Engineer: The target is a UPF0033 domain-containing protein from Gammaproteobacteria: MKIDAIGLICPEPIMLLHKAIHESDSGQIIELIATDPAAKKDVEKFCEFLCHQLISFEKKDDQLIFRIKKK

The starting binder is a nanobody, numbered sequentially along its chain: QVQLQESGGGLVQAGGSLRLTCALSERSSDILALGWFRQPPGKEREFVASLFVKLGILHYTDSVKGRFTISRDNAENTLYLQMNSLKTEDTAVYYCAAAELIRGRSPYIETYWGQGTQVTVSS

The predicted pose of the binder on its target:
Amino acid sequence: MKIDAIGLICPEPIMLLHKAIHESDSGQIIELIATDPAAKKDVEKFCEFLCHQLISFEKKDDQLIFRIKKK
Amino acid sequence: QVQLQESGGGLVQAGGSLRLTCALSERSSDILALGWFRQPPGKEREFVASLFVKLGILHYTDSVKGRFTISRDNAENTLYLQMNSLKTEDTAVYYCAAAELIRGRSPYIETYWGQGTQVTVSS
């Protein structure tokens, strides 16, 4: 599942991510693409706070790309 | 800055019930999520349950589903955890936590934690 959060700022990328995780099954992978510089720390806190696994983080050009596993 | 205070812990027999209460020090429209965590003896703190405020979405760890209920009283600025059918494995220090949007030029999310309340389930 892929979430486009380009151009969105905190807290919008996190709100989209949470909704997608809620609609997903355990073990599913969600990909989030964001441009907000705060997104990296926000996703890290979100995953820790709600017990989801941040599998990977990449920065390509101005885009932050996260892969999160629903636990 | 919001502060969190847990209460309602204690000693209970297996199969019993407890209700934990978390009082928030101030009302904030920028609280995004509220949650309960626990730290069993000799183990790391683990997630129990959460409430996403604006979406009303609830999430529970598998081991407590059907037994624990997270709820909120917005008028009293209070978060609850109703714990039923308690097991010895539920013995832990229980923490209340909040995720708050910090506004400004570059908004970000900050998390806050209570001091914890002990729950002990005897067989």

Where does it sit?

Analyst: On a mostly helical target surface, with hydrophobic F46, F49 and L50, polar H18, charged D42 and K45, and a loop carrying C10 and P11. All structures and binding effects here are computed estimates that experiments would have to confirm.

Engineer: The first round changes the binder's I to V at position 57, in CDR2, where isoleucine rests against target H18 and H22. What happens?

Analyst: It comes out level with the start in the prediction. Valine reaches both histidines, so the extra carbon seems dispensable. The start remains the current lead.

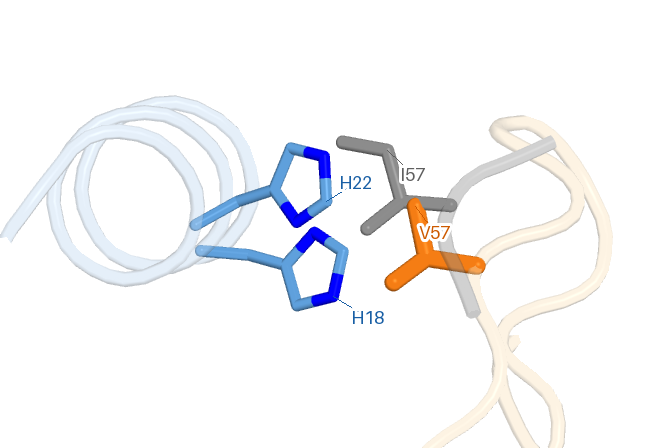
I to V at position 57 beside target H18 and H22, with the old side chain gray, the new orange and target residues blue. Here and below, any dashes link polar atoms that lie close in one sampled model; a bond that most other predictions lack is treated as absent in the text.

Engineer: What about L to Q at position 58, a CDR2 residue without lasting target contact?

Analyst: The prediction is essentially unchanged, and leucine stays. Glutamine finds no partner either, which probably explains the tolerance.

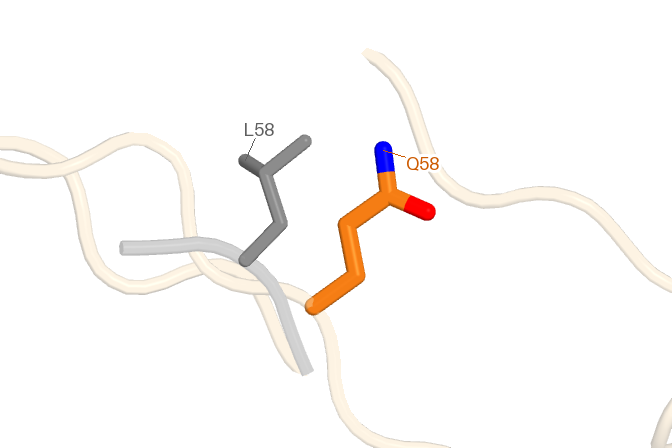
L to Q at position 58, with no target residue near enough to draw.

Engineer: Suppose I to V at position 57 comes with Y to N at position 108, whose CDR3 tyrosine grazes target C10 and D42.

Analyst: That pair comes out behind in the prediction, with no reliable binding pose. Valine alone is neutral, so suspicion falls on asparagine or the combination.

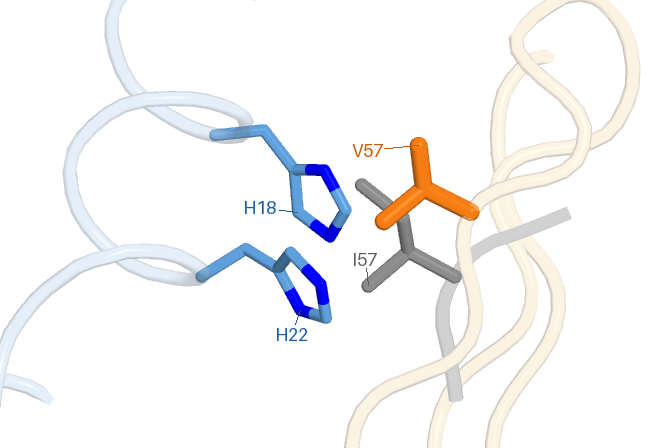
I to V at position 57 near target H18 and H22.

Engineer: And A to W at position 33, in CDR1? Alanine touches only target F49.

Analyst: It finishes about even and is not kept. Tryptophan spreads across target I14, H18, F46 and F49, but binder F47 and F52 lose target L50, and F52 also loses F46. Gains and losses may cancel.

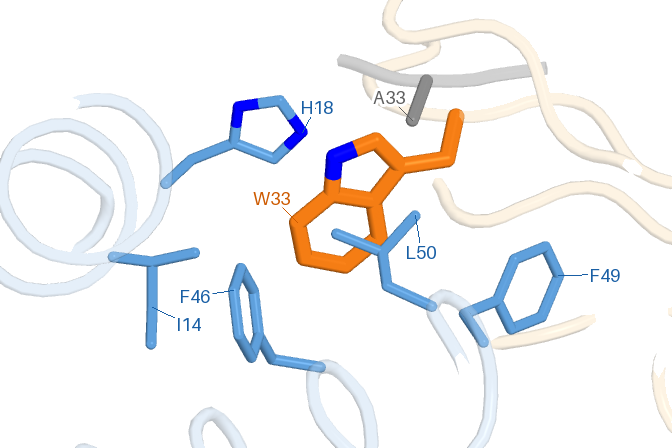
A to W at position 33 among target I14, H18, F46, F49 and L50.

Engineer: This round pairs A to Y at position 33, again replacing the alanine on target F49, with K to R at position 54, in CDR2, which brushes target M15.

Analyst: The prediction puts it far ahead, making it the current lead. Tyrosine packs against target H18, F46, F49 and L50 and hydrogen-bonds to H18, while arginine still only brushes M15. Binder S50 gains a hydrogen bond to target F49's backbone. Tyrosine looks well suited to a greasy patch with a polar edge, but this round cannot separate the changes.

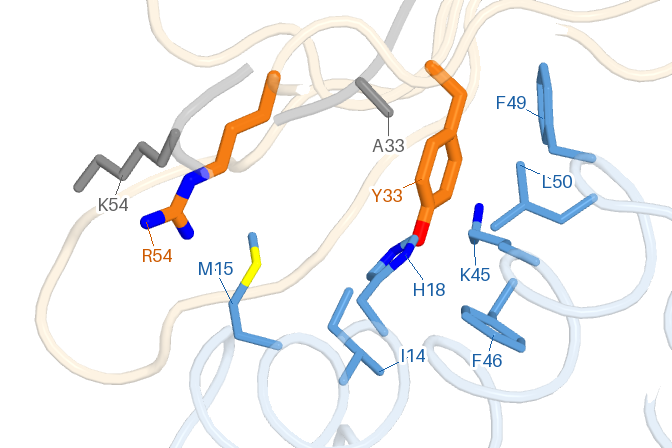
A to Y at position 33 and K to R at position 54, near target M15, H18, F46, F49 and L50.

Engineer: Then what of Y to A at position 33, keeping R54 but removing the ring from that patch?

Analyst: It falls far behind the current lead. Alanine reaches only target F49, and the hydrogen bonds from binder positions 33 and 50 disappear. This isolates Y33 as the main source of the predicted gain, so it stays.

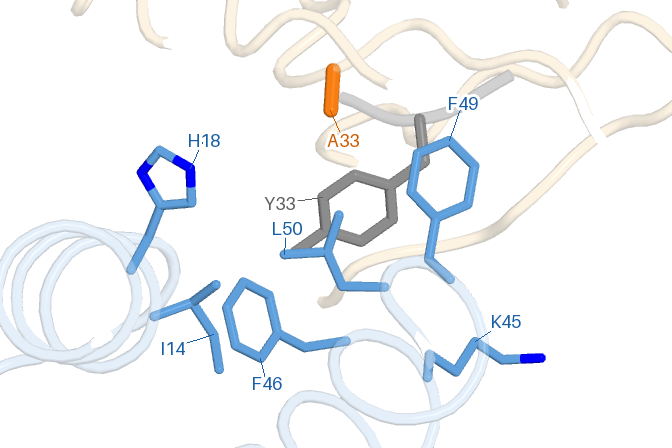
Y to A at position 33 facing target H18, F46, F49 and L50.

Engineer: Next come F to T at position 52 and I to A at position 109. The CDR2 phenylalanine leans on target H18. The CDR3 isoleucine packs against target C10, D42 and K45, its backbone hydrogen-bonding to the latter two.

Analyst: Together they come out far behind, and no dependable pose emerges. Both shrink hydrophobic side chains, so lost packing is plausible, though neither can be singled out.

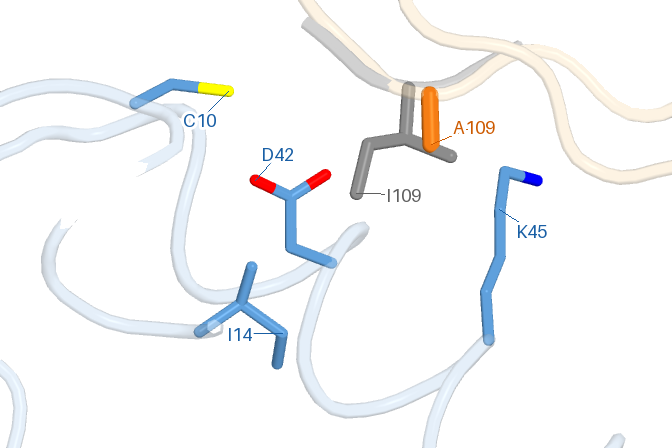
I to A at position 109 near target C10, I14, D42 and K45.

Engineer: How does G to D at position 35 fare? This CDR1 glycine just skims target F49.

Analyst: Far behind in the prediction, without a trustworthy pose. There may be little room here, and burying a charge beside an aromatic ring is costly.

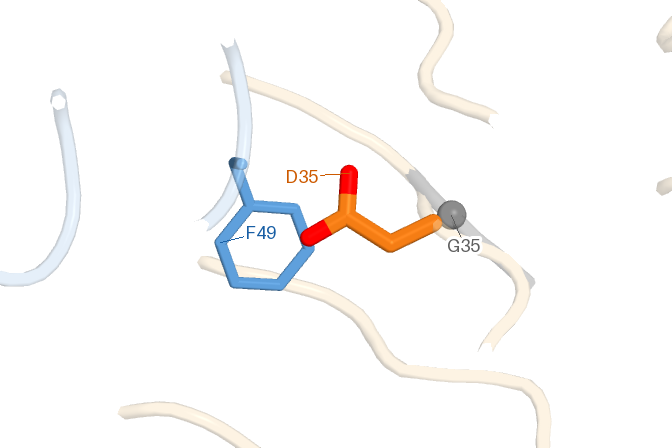
G to D at position 35 beside target F49, overlaid on the earlier pose.

Engineer: Take E to R at position 110, in CDR3. Glutamate forms a salt bridge with target K45 in the start but only grazes it in the current lead.

Analyst: The reversal lands far behind. Arginine holds no stable contact, and hydrogen bonds vanish between binder I109 and target D42, and binder T111 and target K45. A positive charge near that lysine may unsettle the loop.

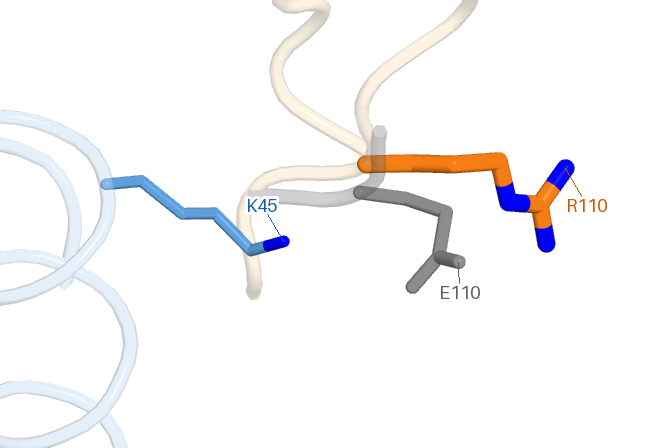
E to R at position 110 near target K45.

Engineer: What about S to N at position 50, the CDR2 serine that touches target F49 and hydrogen-bonds to its backbone?

Analyst: In the prediction it trails by a wide margin. Asparagine packs against target L50 instead, losing that bond, and binder Y33 loses its bond to target H18. The larger side chain apparently shifts the fit.

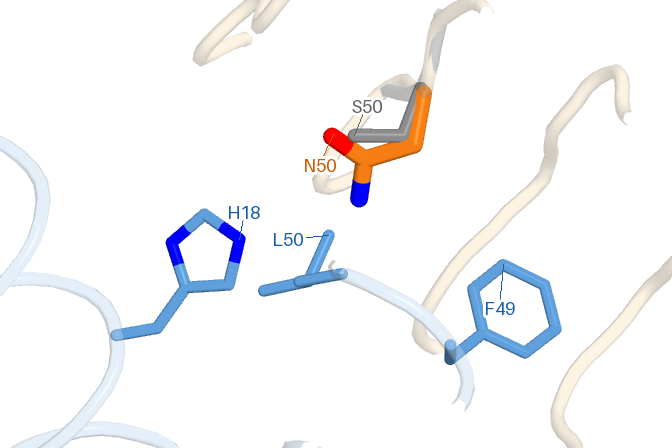
S to N at position 50 near target H18, F49 and L50, with the old binder overlaid on the new pose.

Engineer: And S to I at position 50, replacing that same contact with target F49?

Analyst: This also comes out far behind, with no convincing pose. Isoleucine is bulkier and has no hydroxyl. Both replacements suggest a tight space that suits a small hydrogen-bond donor.

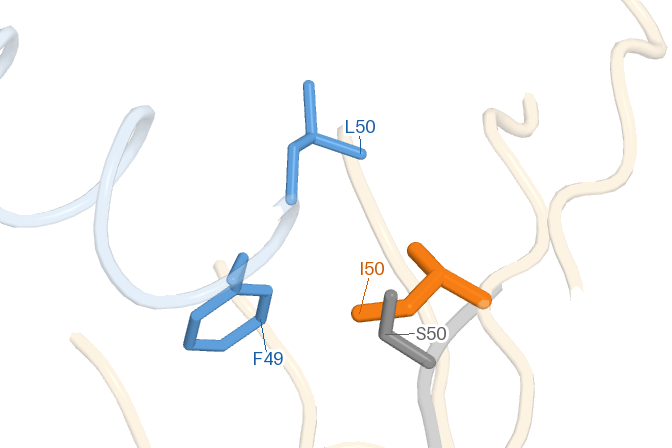
S to I at position 50 beside target F49 and L50.

Engineer: Another round combines L to T at position 34, in CDR1, with Y to F at position 108. Leucine skims target F49, and tyrosine skims target C10, A38 and D42.

Analyst: The prediction places the pair far behind and settles on no credible pose. Such faint contacts don't explain it. Either residue might support the nanobody's own structure.

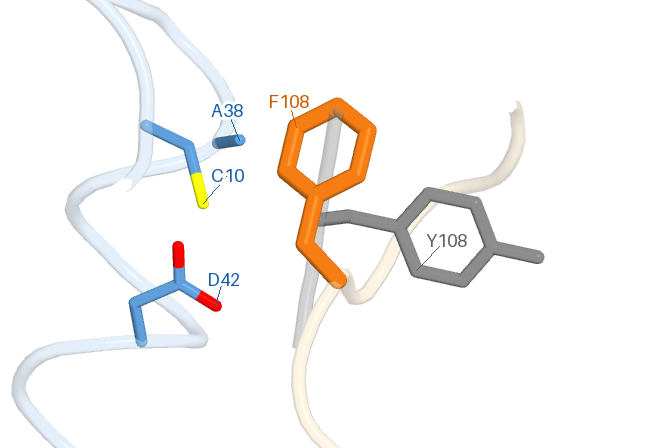
Y to F at position 108 near target C10, A38 and D42.

Engineer: What does A to Y at position 99 do? This CDR3 alanine sits against target F49.

Analyst: It comes out far behind. Tyrosine packs on target K45, F46 and F49 and hydrogen-bonds to the backbone of D42 and F46. However, binder F37, S50 and H59 lose their links to target E48, F49 and L50, respectively. The ring probably wins its contacts by displacing the surrounding interface.

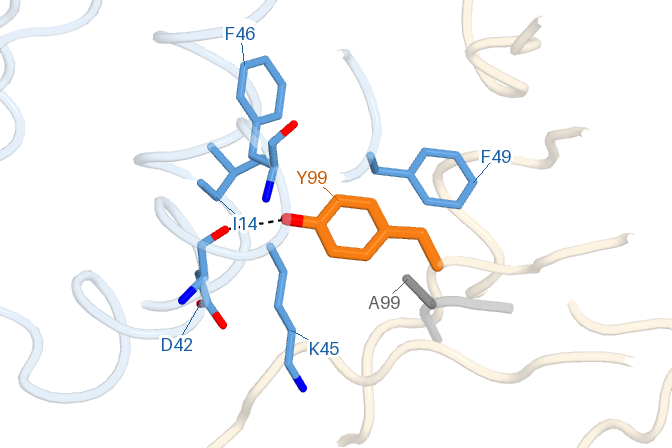
A to Y at position 99 among target D42, K45, F46 and F49.

Engineer: And F to Y at position 52, the ring resting on target H18?

Analyst: That comes out ahead in the prediction and becomes the current lead, carrying Y33 and R54 along. Tyrosine packs against the same histidine, so the contacts don't explain the gain. Its hydroxyl may suit a partly exposed spot.

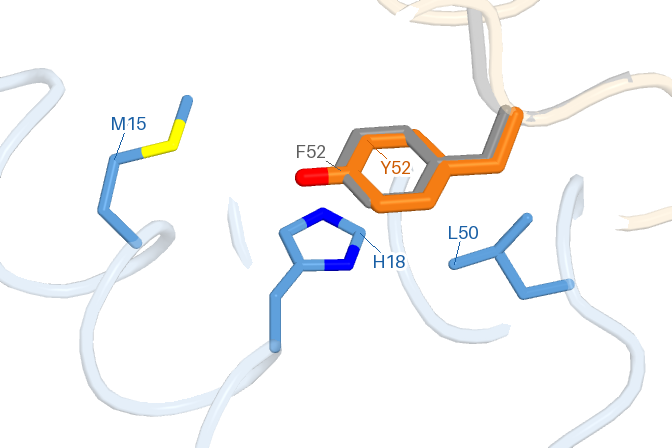
F to Y at position 52 near target M15, H18 and L50.

Engineer: With Y52 present, how does E to R at position 110 go? Glutamate still grazes target K45.

Analyst: Again it ends far behind. Arginine grazes the lysine too, and binder I109 gains a backbone hydrogen bond to it, but binder T111 loses its own. That loss recurs in both backgrounds, consistent with an unfavorable positive charge.

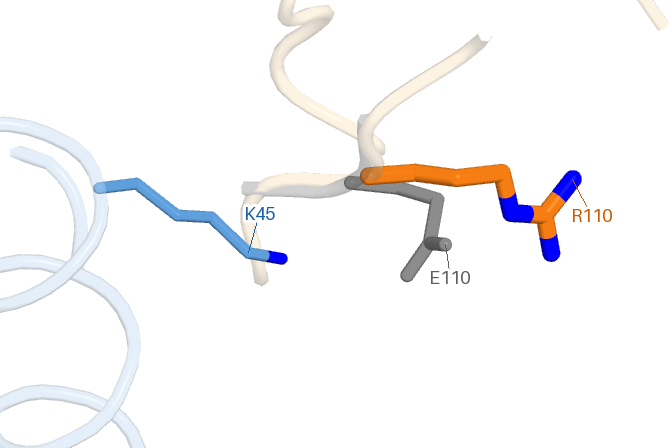
E to R at position 110 beside target K45.

Engineer: Consider G to E at position 35 with I to Y at position 109. Glycine skims target F49, while isoleucine contacts target C10, D42 and K45.

Analyst: They come out far behind in the prediction, lacking a reliable pose. Glutamate echoes the earlier aspartate, but tyrosine could also crowd its site, so the cause is unresolved.

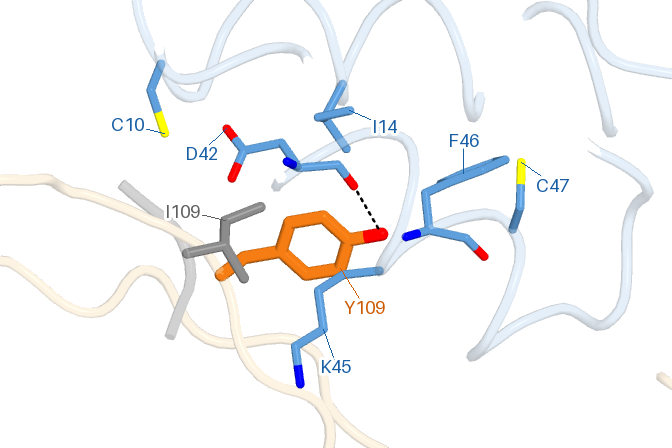
I to Y at position 109 near target C10, I14, D42 and K45.

Engineer: What about L to F at position 101 with Y to E at position 108? The CDR3 leucine lies on target P11, and tyrosine brushes target C10, A38 and D42.

Analyst: This pair falls behind the current lead. Phenylalanine covers target C10 and P11, and glutamate forms a salt bridge with target K41, so the new contacts don't account for it. Every variant replacing Y108 trails, hinting that it shapes the loop, but each includes a second change.

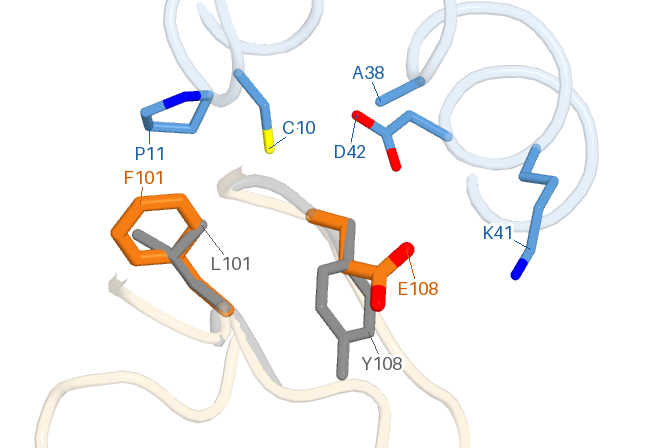
L to F at position 101 and Y to E at position 108 near target C10, P11, D42 and K41.

Engineer: And A to P at position 99 with P to L at position 107? They touch target F49 and C10, respectively.

Analyst: The prediction leaves them far behind, with the pose uncertain. Proline restricts the backbone, so adding one and removing another could reshape CDR3.

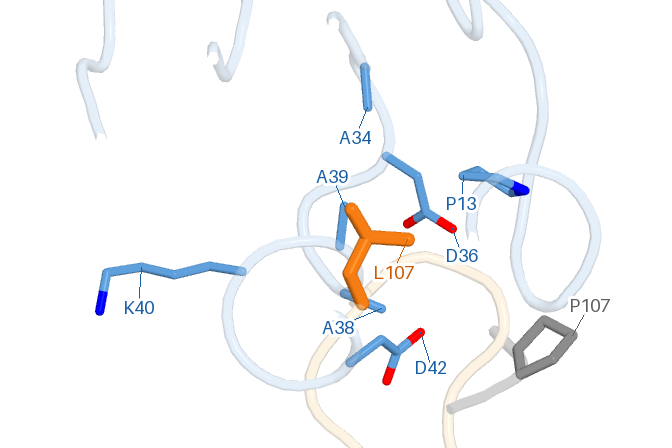
P to L at position 107 near target D36, A38 and D42, overlaid on the earlier pose.

Engineer: Which design is best overall?

Analyst: The one carrying Y33, Y52 and R54, which has a confidently modelled interface and comes out far ahead of the start in the prediction: QVQLQESGGGLVQAGGSLRLTCALSERSSDILYLGWFRQPPGKEREFVASLYVRLGILHYTDSVKGRFTISRDNAENTLYLQMNSLKTEDTAVYYCAAAELIRGRSPYIETYWGQGTQVTVSS

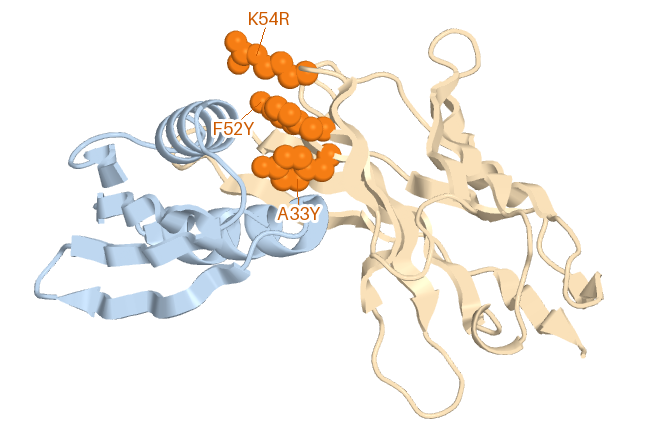
The final complex, with the target pale blue, the binder pale orange and changed side chains as orange spheres.

Engineer: So what does this target want from a binder?

Analyst: The predictions favor enclosing target F49 with aromatic binder residues Y33, F37 and F47, alongside small G35, S50, A97 and A99. Tyrosine at 33 covers the hydrophobic patch while hydrogen-bonding to target H18, serine at 50 reaches F49's backbone, and tyrosine at 52 is preferred against H18.

In CDR3, the best model keeps hydrophobic L101, P107 and I109 against target C10 and P11, with I109's backbone bonding to target D42 and T111 to target K45. Framework D62 pairs with target K71.

Binder positions 57 and 58 tolerate the modest changes tried. The predictions disfavor acids at 35, larger residues at 50 or 99, and arginine at 110, and they suggest caution about replacing Y108. Extra contacts seem to help only when the surrounding fit survives.